A tyrosine in a loop sits near the middle of this site, with more aromatic residues to one side and a row of helix-borne arginines nearby. It belongs to a flagellar hook-associated protein 2 C-terminal domain-containing protein from Roseburia, and the sequence shown may be a single domain. All structures and binding changes here come from computation, not measurement.

The target: MSGFSVANNITLRSYYATYRAFTTKSTRSSATTNQLNYADAQALRRAVRKLDDFDFETADKDDISSHVRAFIDTYNYTMDSAKSSTNSYATSTYKNLKNLASKYSKDLENIGIKENSSGYLTLSSSAVENISGSRFKSLLNKDSKFMKQLTTYAKRMANNIDYYA

The starting design, an 81-residue minibinder: STFAGRSRAEIIRELFRIYKEQVRLAVSEGLSPDEAEDLIADSMAEVLDAAERGGYEYLIDLEELREWLREKIAEAVARLN

Here is the predicted structure of the unmutated complex.
């Protein structure tokens, strides 16, 4: 045994890239909060760029599902590590992401993404089957107000984390 | 040097250091911050994927990784001109 299990979410691993070790709960529990804050923020920024490049309109349903679920996982991981931080930029990002999801809750529901009472996101079980690729693209692109604000918050957190502390 | 004999935490710290170092280098060479981040992230992911498939991720030589990343930067910069 090589000591690795194959990650079931190849897309999530591609968002985390160098930091893909942080895509599993067991590995995250052994990391420092600063490491998680930095990795999550950078992965969230990459997710936005990767979704912007993703051809929602021609991709098959499984690919759409993989990308959207990976984005949601990255968002929720960022919420978790930001919430747990003692760094003020991270705790501010947690609050800002929570407020952002609430502000755009209707747009998110329009593409099958629901926000729970704690501000975490889930994708409805039937969304990919029932929602056109162009509908996903209308929100999940780098130029939407939602994604621009999300990127701003993630960039601020990443730029103000000392991941060696 | 290599990852041989290092803990997972030590490997992760060195990967953070190399990533930041090479992104700064790529920006200094003319890439935008977003281009630099994606170039280095994608390039390092290729090496790590290959190492994982071969079962030798702990054998990655850090100086060879740095040199290979500098080559990737040079290639990307050349395409800007």

That tyrosine is the target's Tyr19. The binder's first helix packs Phe16 against it and against the target's Phe22, Tyr38 and Tyr163. The second helix presents acidic side chains to the target's Arg13, Arg20, Arg45, Arg46, Arg49 and Lys50. Every mutation below is in the binder, and each variant is compared with its parent, the best design so far.

The first variant changes arginine 8 to lysine, aspartate 38 to glycine, leucine 48 to phenylalanine and glutamate 52 to methionine, and is predicted to reduce affinity sharply. No reliable complex emerges. In the parent, the binder's Asp38 pairs with the target's Arg46 and Arg49, and its Glu52 with the target's Arg13 and Arg20. Neither replacement is charged, so lost salt bridges are a plausible cause.

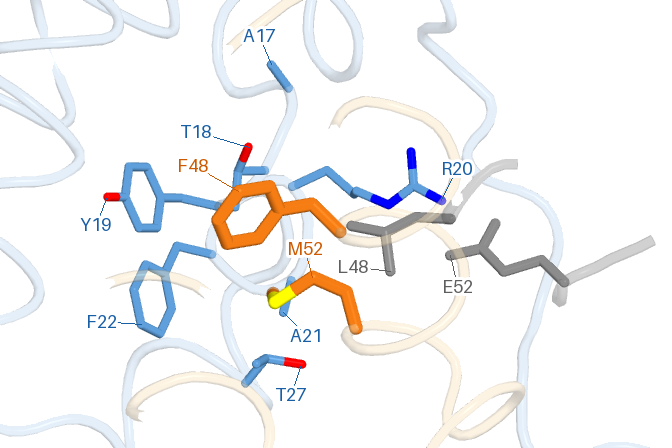
Glutamate 52 to methionine and leucine 48 to phenylalanine, laid onto the parent's pose near the target's Thr18, Tyr19 and Arg20, with old side chains gray, new ones orange and target residues blue. These views use one predicted model apiece and draw its polar contacts as dashes; the text goes by what most predictions agree on, which may be fewer bonds.

Arginine 8 to glutamine with arginine 17 to glutamate seems, in the model, strongly unfavorable to binding. In the parent, Arg8 only grazes the target's Ser30, while Arg17 lies against the target's Tyr164. These modest contacts do not explain why the variant finds no dependable pose.

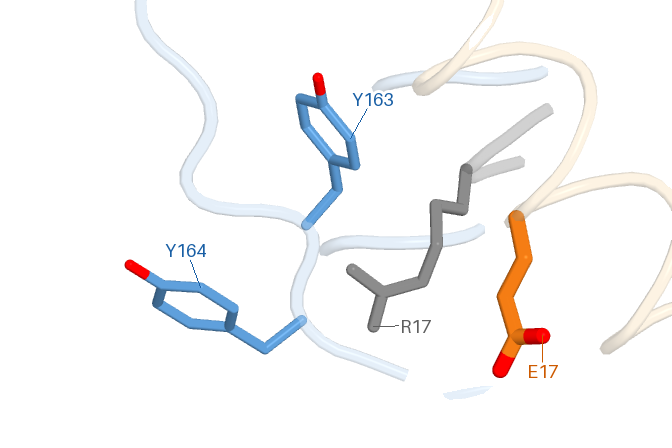
Arginine 17 to glutamate, with the target's Tyr163 and Tyr164.

With arginine 17 to leucine, glutamate 37 to aspartate and methionine 44 to tyrosine in place, the binder is predicted to fall far short of the parent. Its placement becomes uncertain. Aspartate keeps the charge that pairs Glu37 with the target's Arg45 and Arg49 but shortens its reach, and a rigid ring may fit poorly where flexible methionine meets the target's Thr18.

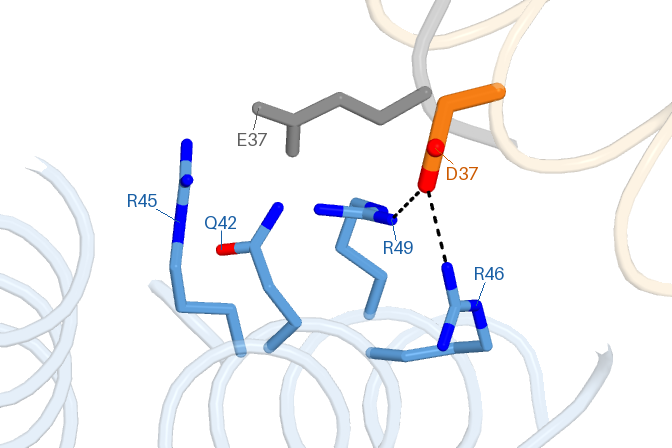
Glutamate 37 to aspartate, with the target's Gln42, Arg45, Arg46 and Arg49.

Combining aspartate 38 to asparagine, alanine 41 to aspartate, alanine 45 to valine and leucine 48 to serine gives a large predicted loss of affinity. The complex cannot be modelled with confidence. The parent's alanines rest against the target's Arg46 and Ala17, where larger groups may crowd. Serine offers little of leucine's surface to the target's Thr18 and Arg20, and asparagine cannot form salt bridges.

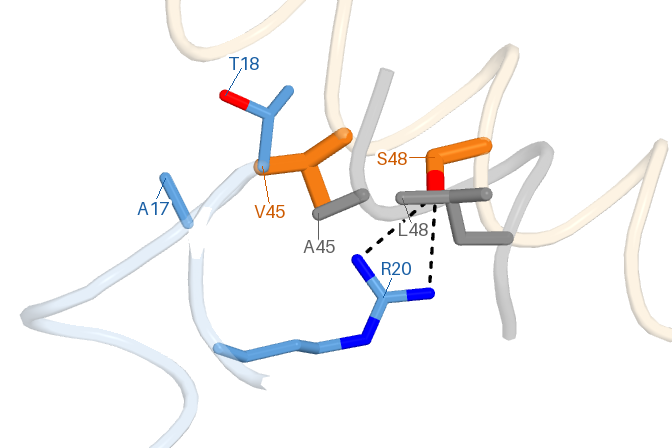
Leucine 48 to serine and alanine 45 to valine, with the target's Ala17, Thr18 and Arg20.

After arginine 17 to glutamate, tyrosine 19 to asparagine and tyrosine 58 to histidine, the binder is expected to bind much more tightly. The binder's old Tyr19 only packs on the target's Tyr19, whereas asparagine packs against and hydrogen-bonds to both that residue and the target's Thr18. Glu17 keeps contact with the target's Tyr164 and adds hydrogen bonds to it and Tyr163. Position 58 makes no lasting contact either way. Because Glu17 also appears in a poor variant, it is evidently not sufficient alone, and the small amide at 19 may be important. All three mutations pass into the new parent.

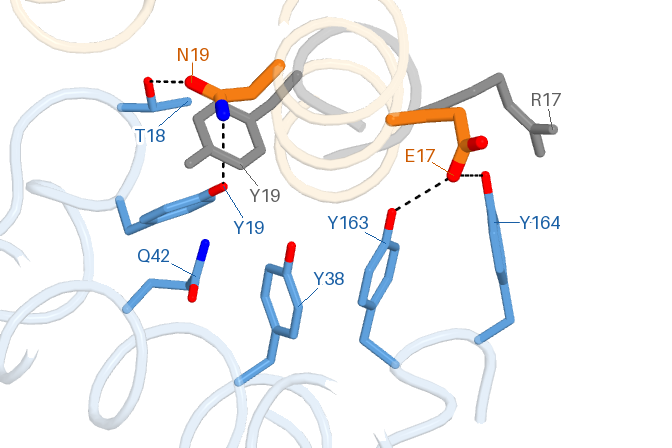
Tyrosine 19 to asparagine and arginine 17 to glutamate, with the target's Thr18, Tyr19, Tyr163 and Tyr164.

Asparagine 19 to serine with aspartate 49 to glutamine is computed to be a strongly affinity-reducing change. No convincing pose remains. Serine may be too short to reproduce the amide's bonds to the target's Thr18 and Tyr19, and neutral glutamine gives up a salt bridge to the target's Arg20. Either could be responsible.

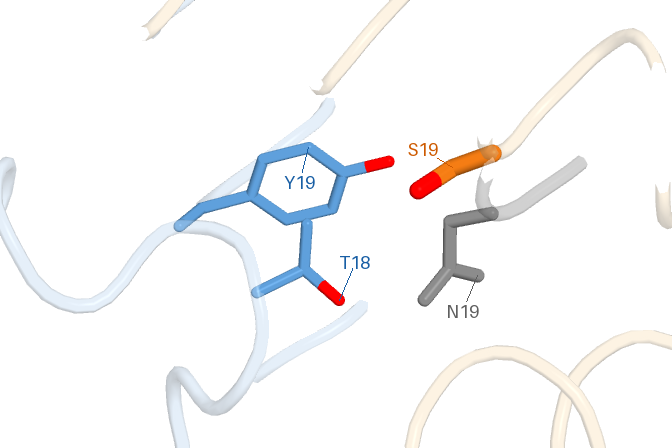
Asparagine 19 to serine, with the target's Thr18 and Tyr19.

Placed in the parent, arginine 13 to alanine, arginine 24 to glutamate and alanine 45 to aspartate appear highly unfavorable to predicted binding. The docking is unresolved. The binder's Arg13 packs on the target's Tyr164 in the parent, beyond an alanine's likely reach, while Arg24 has no regular partner. Aspartate at 45 would press a charge against the target's nonpolar Ala17.

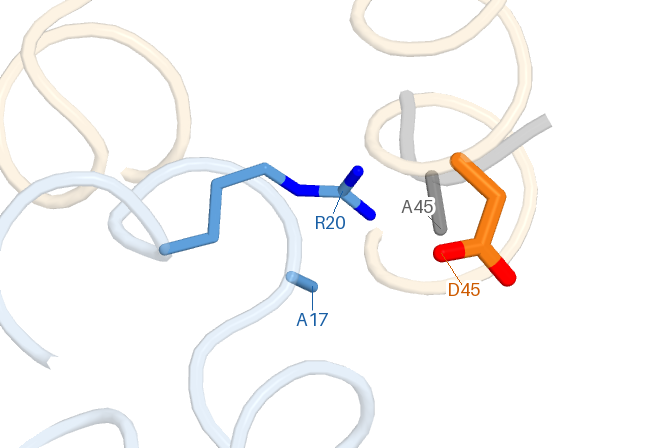
Alanine 45 to aspartate, laid onto the parent's pose, with the target's Ala17 and Arg20.

Carrying leucine 15 to phenylalanine, glutamate 17 to phenylalanine and aspartate 42 to leucine, the binder underperforms the parent by a wide computed margin. Phe17 still packs on the target's Tyr164 but cannot keep glutamate's hydrogen bonds. Leu42 replaces salt bridges to the target's Arg46 and Lys50 with glancing contact, and Phe15 only brushes the target's loop. The binder's Asn19 also loses the target's Thr18. Greasier side chains seem a poor exchange for these polar links.

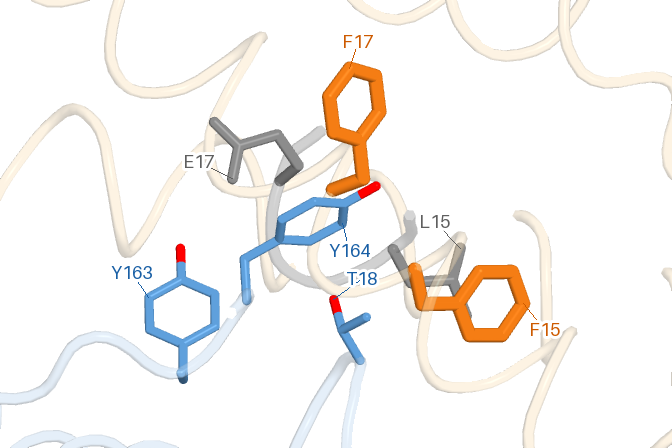
Glutamate 17 to phenylalanine and leucine 15 to phenylalanine, with the target's Thr18, Tyr163 and Tyr164.

Glutamate 37 to tyrosine with methionine 44 to serine brings a steep drop in predicted affinity. There is no trustworthy complex to inspect. A bulky neutral ring replaces the partner of the target's Arg45, and serine probably leaves a gap where methionine covers the target's Thr18.

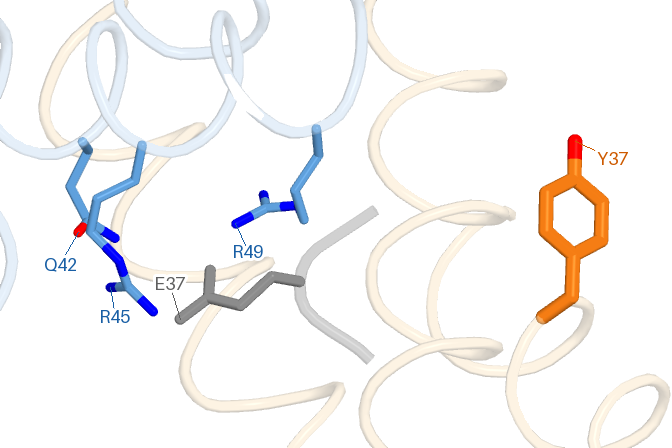
Glutamate 37 to tyrosine, laid onto the parent's pose, with the target's Gln42, Arg45 and Arg49.

After glutamate 17 to proline and aspartate 42 to glutamate, the binder likely binds far more loosely, by prediction. Proline loses steady contact with the target's Tyr163 and Tyr164 and, lacking a backbone hydrogen, may disturb the first helix. Glu42 keeps the charge but not the salt bridges, merely skimming the target's Lys50, which suggests that length matters here.

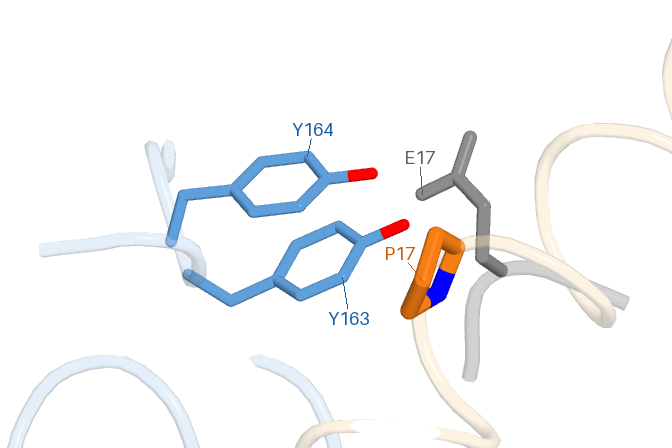
Glutamate 17 to proline, with the target's Tyr163 and Tyr164.

The variant with leucine 15 to tyrosine, aspartate 42 to tyrosine and aspartate 49 to glutamate has much lower modelled affinity. Tyr42 is well engaged, packing on the target's Ala17, Arg46 and Lys50 and hydrogen-bonding to Lys50 and the Ser14 backbone. Yet the salt bridges from both 42 and 49 vanish, Tyr15 finds no stable partner, and the binder's Glu17 loses its bond to the target's Tyr164. The new packing apparently does not repay these losses.

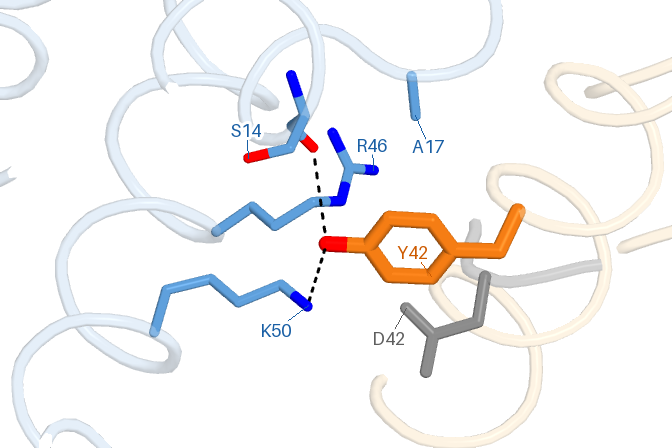
Aspartate 42 to tyrosine, with the target's Ser14, Ala17, Arg46 and Lys50.

Aspartate 38 to tryptophan with leucine 48 to tyrosine looks very unfavorable to binding in the calculation. The binder has no well-defined position. Tryptophan removes the charge facing the target's Arg46 and Arg49, and both rings may be too large, including the one replacing leucine against the target's Arg20.

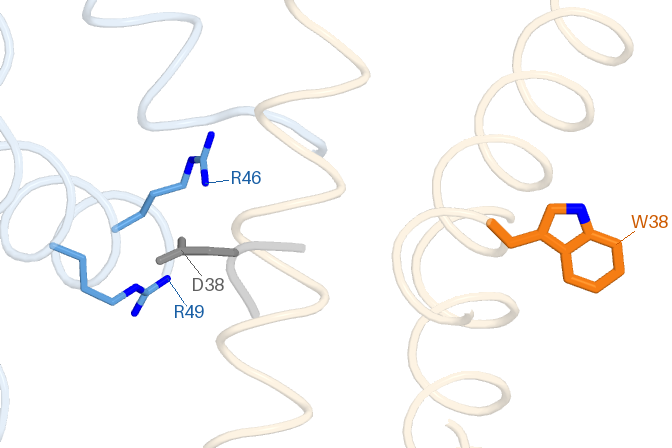
Aspartate 38 to tryptophan, laid onto the parent's pose, with the target's Arg46 and Arg49.

With arginine 8 to glutamine and glutamate 37 to glutamine in place, the binder is predicted to outperform the parent. Gln8 keeps arginine's hydrogen bond to the target's Thr27 and adds packing. Gln37 trades a salt bridge with the target's Arg45 for a hydrogen bond to its Tyr38 and packing on its Gln42, so charge appears dispensable at this position. Gln8 also belongs to an earlier poor variant, so any benefit probably depends on context. Both mutations are carried forward.

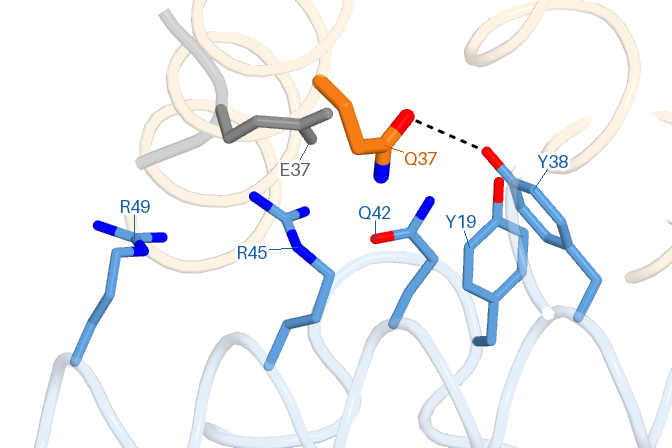
Glutamate 37 to glutamine, with the target's Tyr38, Gln42 and Arg45.

Lysine 20 to valine, methionine 44 to asparagine, aspartate 49 to glutamine and glutamate 52 to tyrosine together yield a large predicted loss. No credible arrangement is found. The binder gives up both acids that pair with the target's Arg20, one of which also holds its Arg13. Shorter side chains at 20 and 44 may also weaken packing on the target's Tyr164 and Thr18.

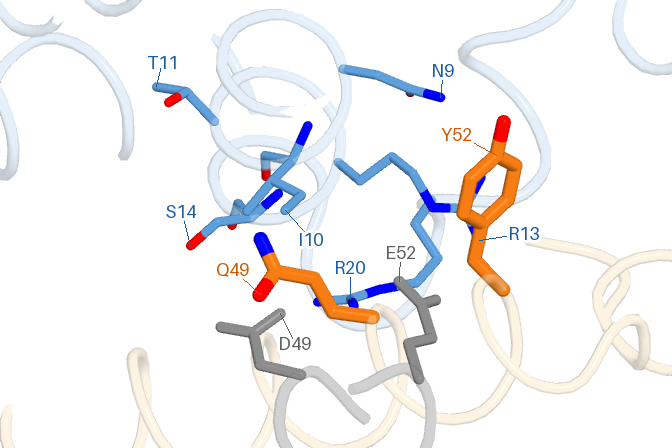
Glutamate 52 to tyrosine and aspartate 49 to glutamine, laid onto the parent's pose, with the target's Arg13, Ser14 and Arg20.

After lysine 20 to glutamine, glutamine 37 to glutamate, valine 47 to isoleucine and glycine 54 to phenylalanine, the binder is expected to bind more tightly. Gln20 exchanges lysine's contacts with the target's Tyr164 for hydrogen bonds to its Tyr19 and Tyr38, a natural role for an amide beside tyrosines. The restored Glu37 hydrogen-bonds to and packs on the target's Gln42. The binder's Phe16 shifts from the target's Phe22 and Gln35 toward its Tyr38 and Tyr164. Positions 47 and 54 make no sustained contact, so any contribution is likely indirect. All four mutations are kept.

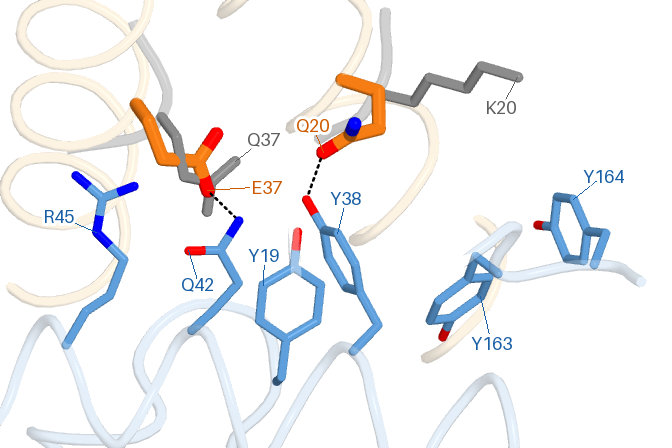
Glutamine 37 to glutamate and lysine 20 to glutamine, with the target's Tyr19, Tyr38, Gln42 and Tyr164.

Phenylalanine 16 to methionine, glutamate 37 to serine and aspartate 42 to glutamate make a strongly affinity-reducing combination in the model. Met16 reaches the target's Phe22 and Gln35 but leaves its Tyr38 and Tyr164, suggesting that a ring better fills this aromatic patch. Ser37 keeps the hydrogen bond to the target's Gln42 without the packing, and Glu42 holds the target's Arg46 but loses Arg49.

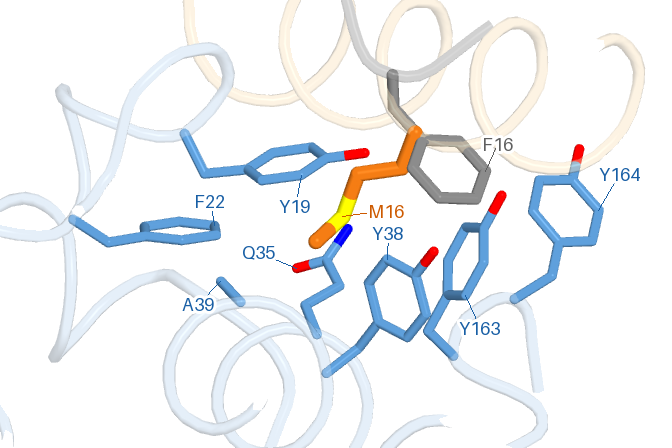
Phenylalanine 16 to methionine, with the target's Tyr19, Phe22, Tyr38, Tyr163 and Tyr164.

The best design overall is the variant that introduces Gln20, with a confidently modelled interface and predicted binding far better than the start. It differs from the start by Gln8, Glu17, Asn19, Gln20, Ile47, Phe54 and His58.

Its sequence: STFAGRSQAEIIRELFEINQEQVRLAVSEGLSPDEAEDLIADSMAEILDAAERFGYEHLIDLEELREWLREKIAEAVARLN

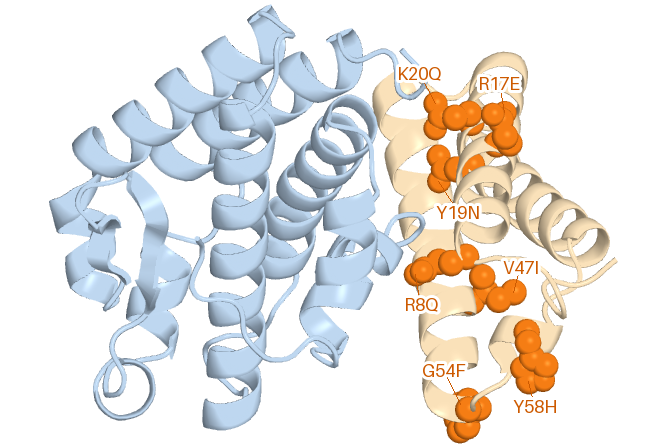
The whole final complex, with the target pale blue, the binder pale orange and side chains that differ from the start as orange spheres.

No variant isolates one mutation, so the advice is inferred. On the binder's first helix, the predictions favor phenylalanine at 16 among the target's Tyr19, Tyr38, Tyr163 and Tyr164, with Ile12 covering the target's Ala21 and Phe22. Around that core they favor hydrogen-bonding side chains: glutamate at 17, asparagine at 19 and glutamine at 20.

On the second helix, they favor aspartates at 34, 38 and 42 facing the target's Arg45, Arg46, Arg49 and Lys155, and Asp49 and Glu52 facing its Arg20 and Arg13. The binder's Met44, Ala45 and Leu48 supply nonpolar packing on the target's Thr18, Ala17 and Arg20, while position 37 accepts glutamate or glutamine. The predictions argue against neutralizing the acids at 38, 42, 49 and 52, lengthening those at 42 and 49, placing proline at 17, or putting rings or polar groups in place of the second helix's nonpolar contacts.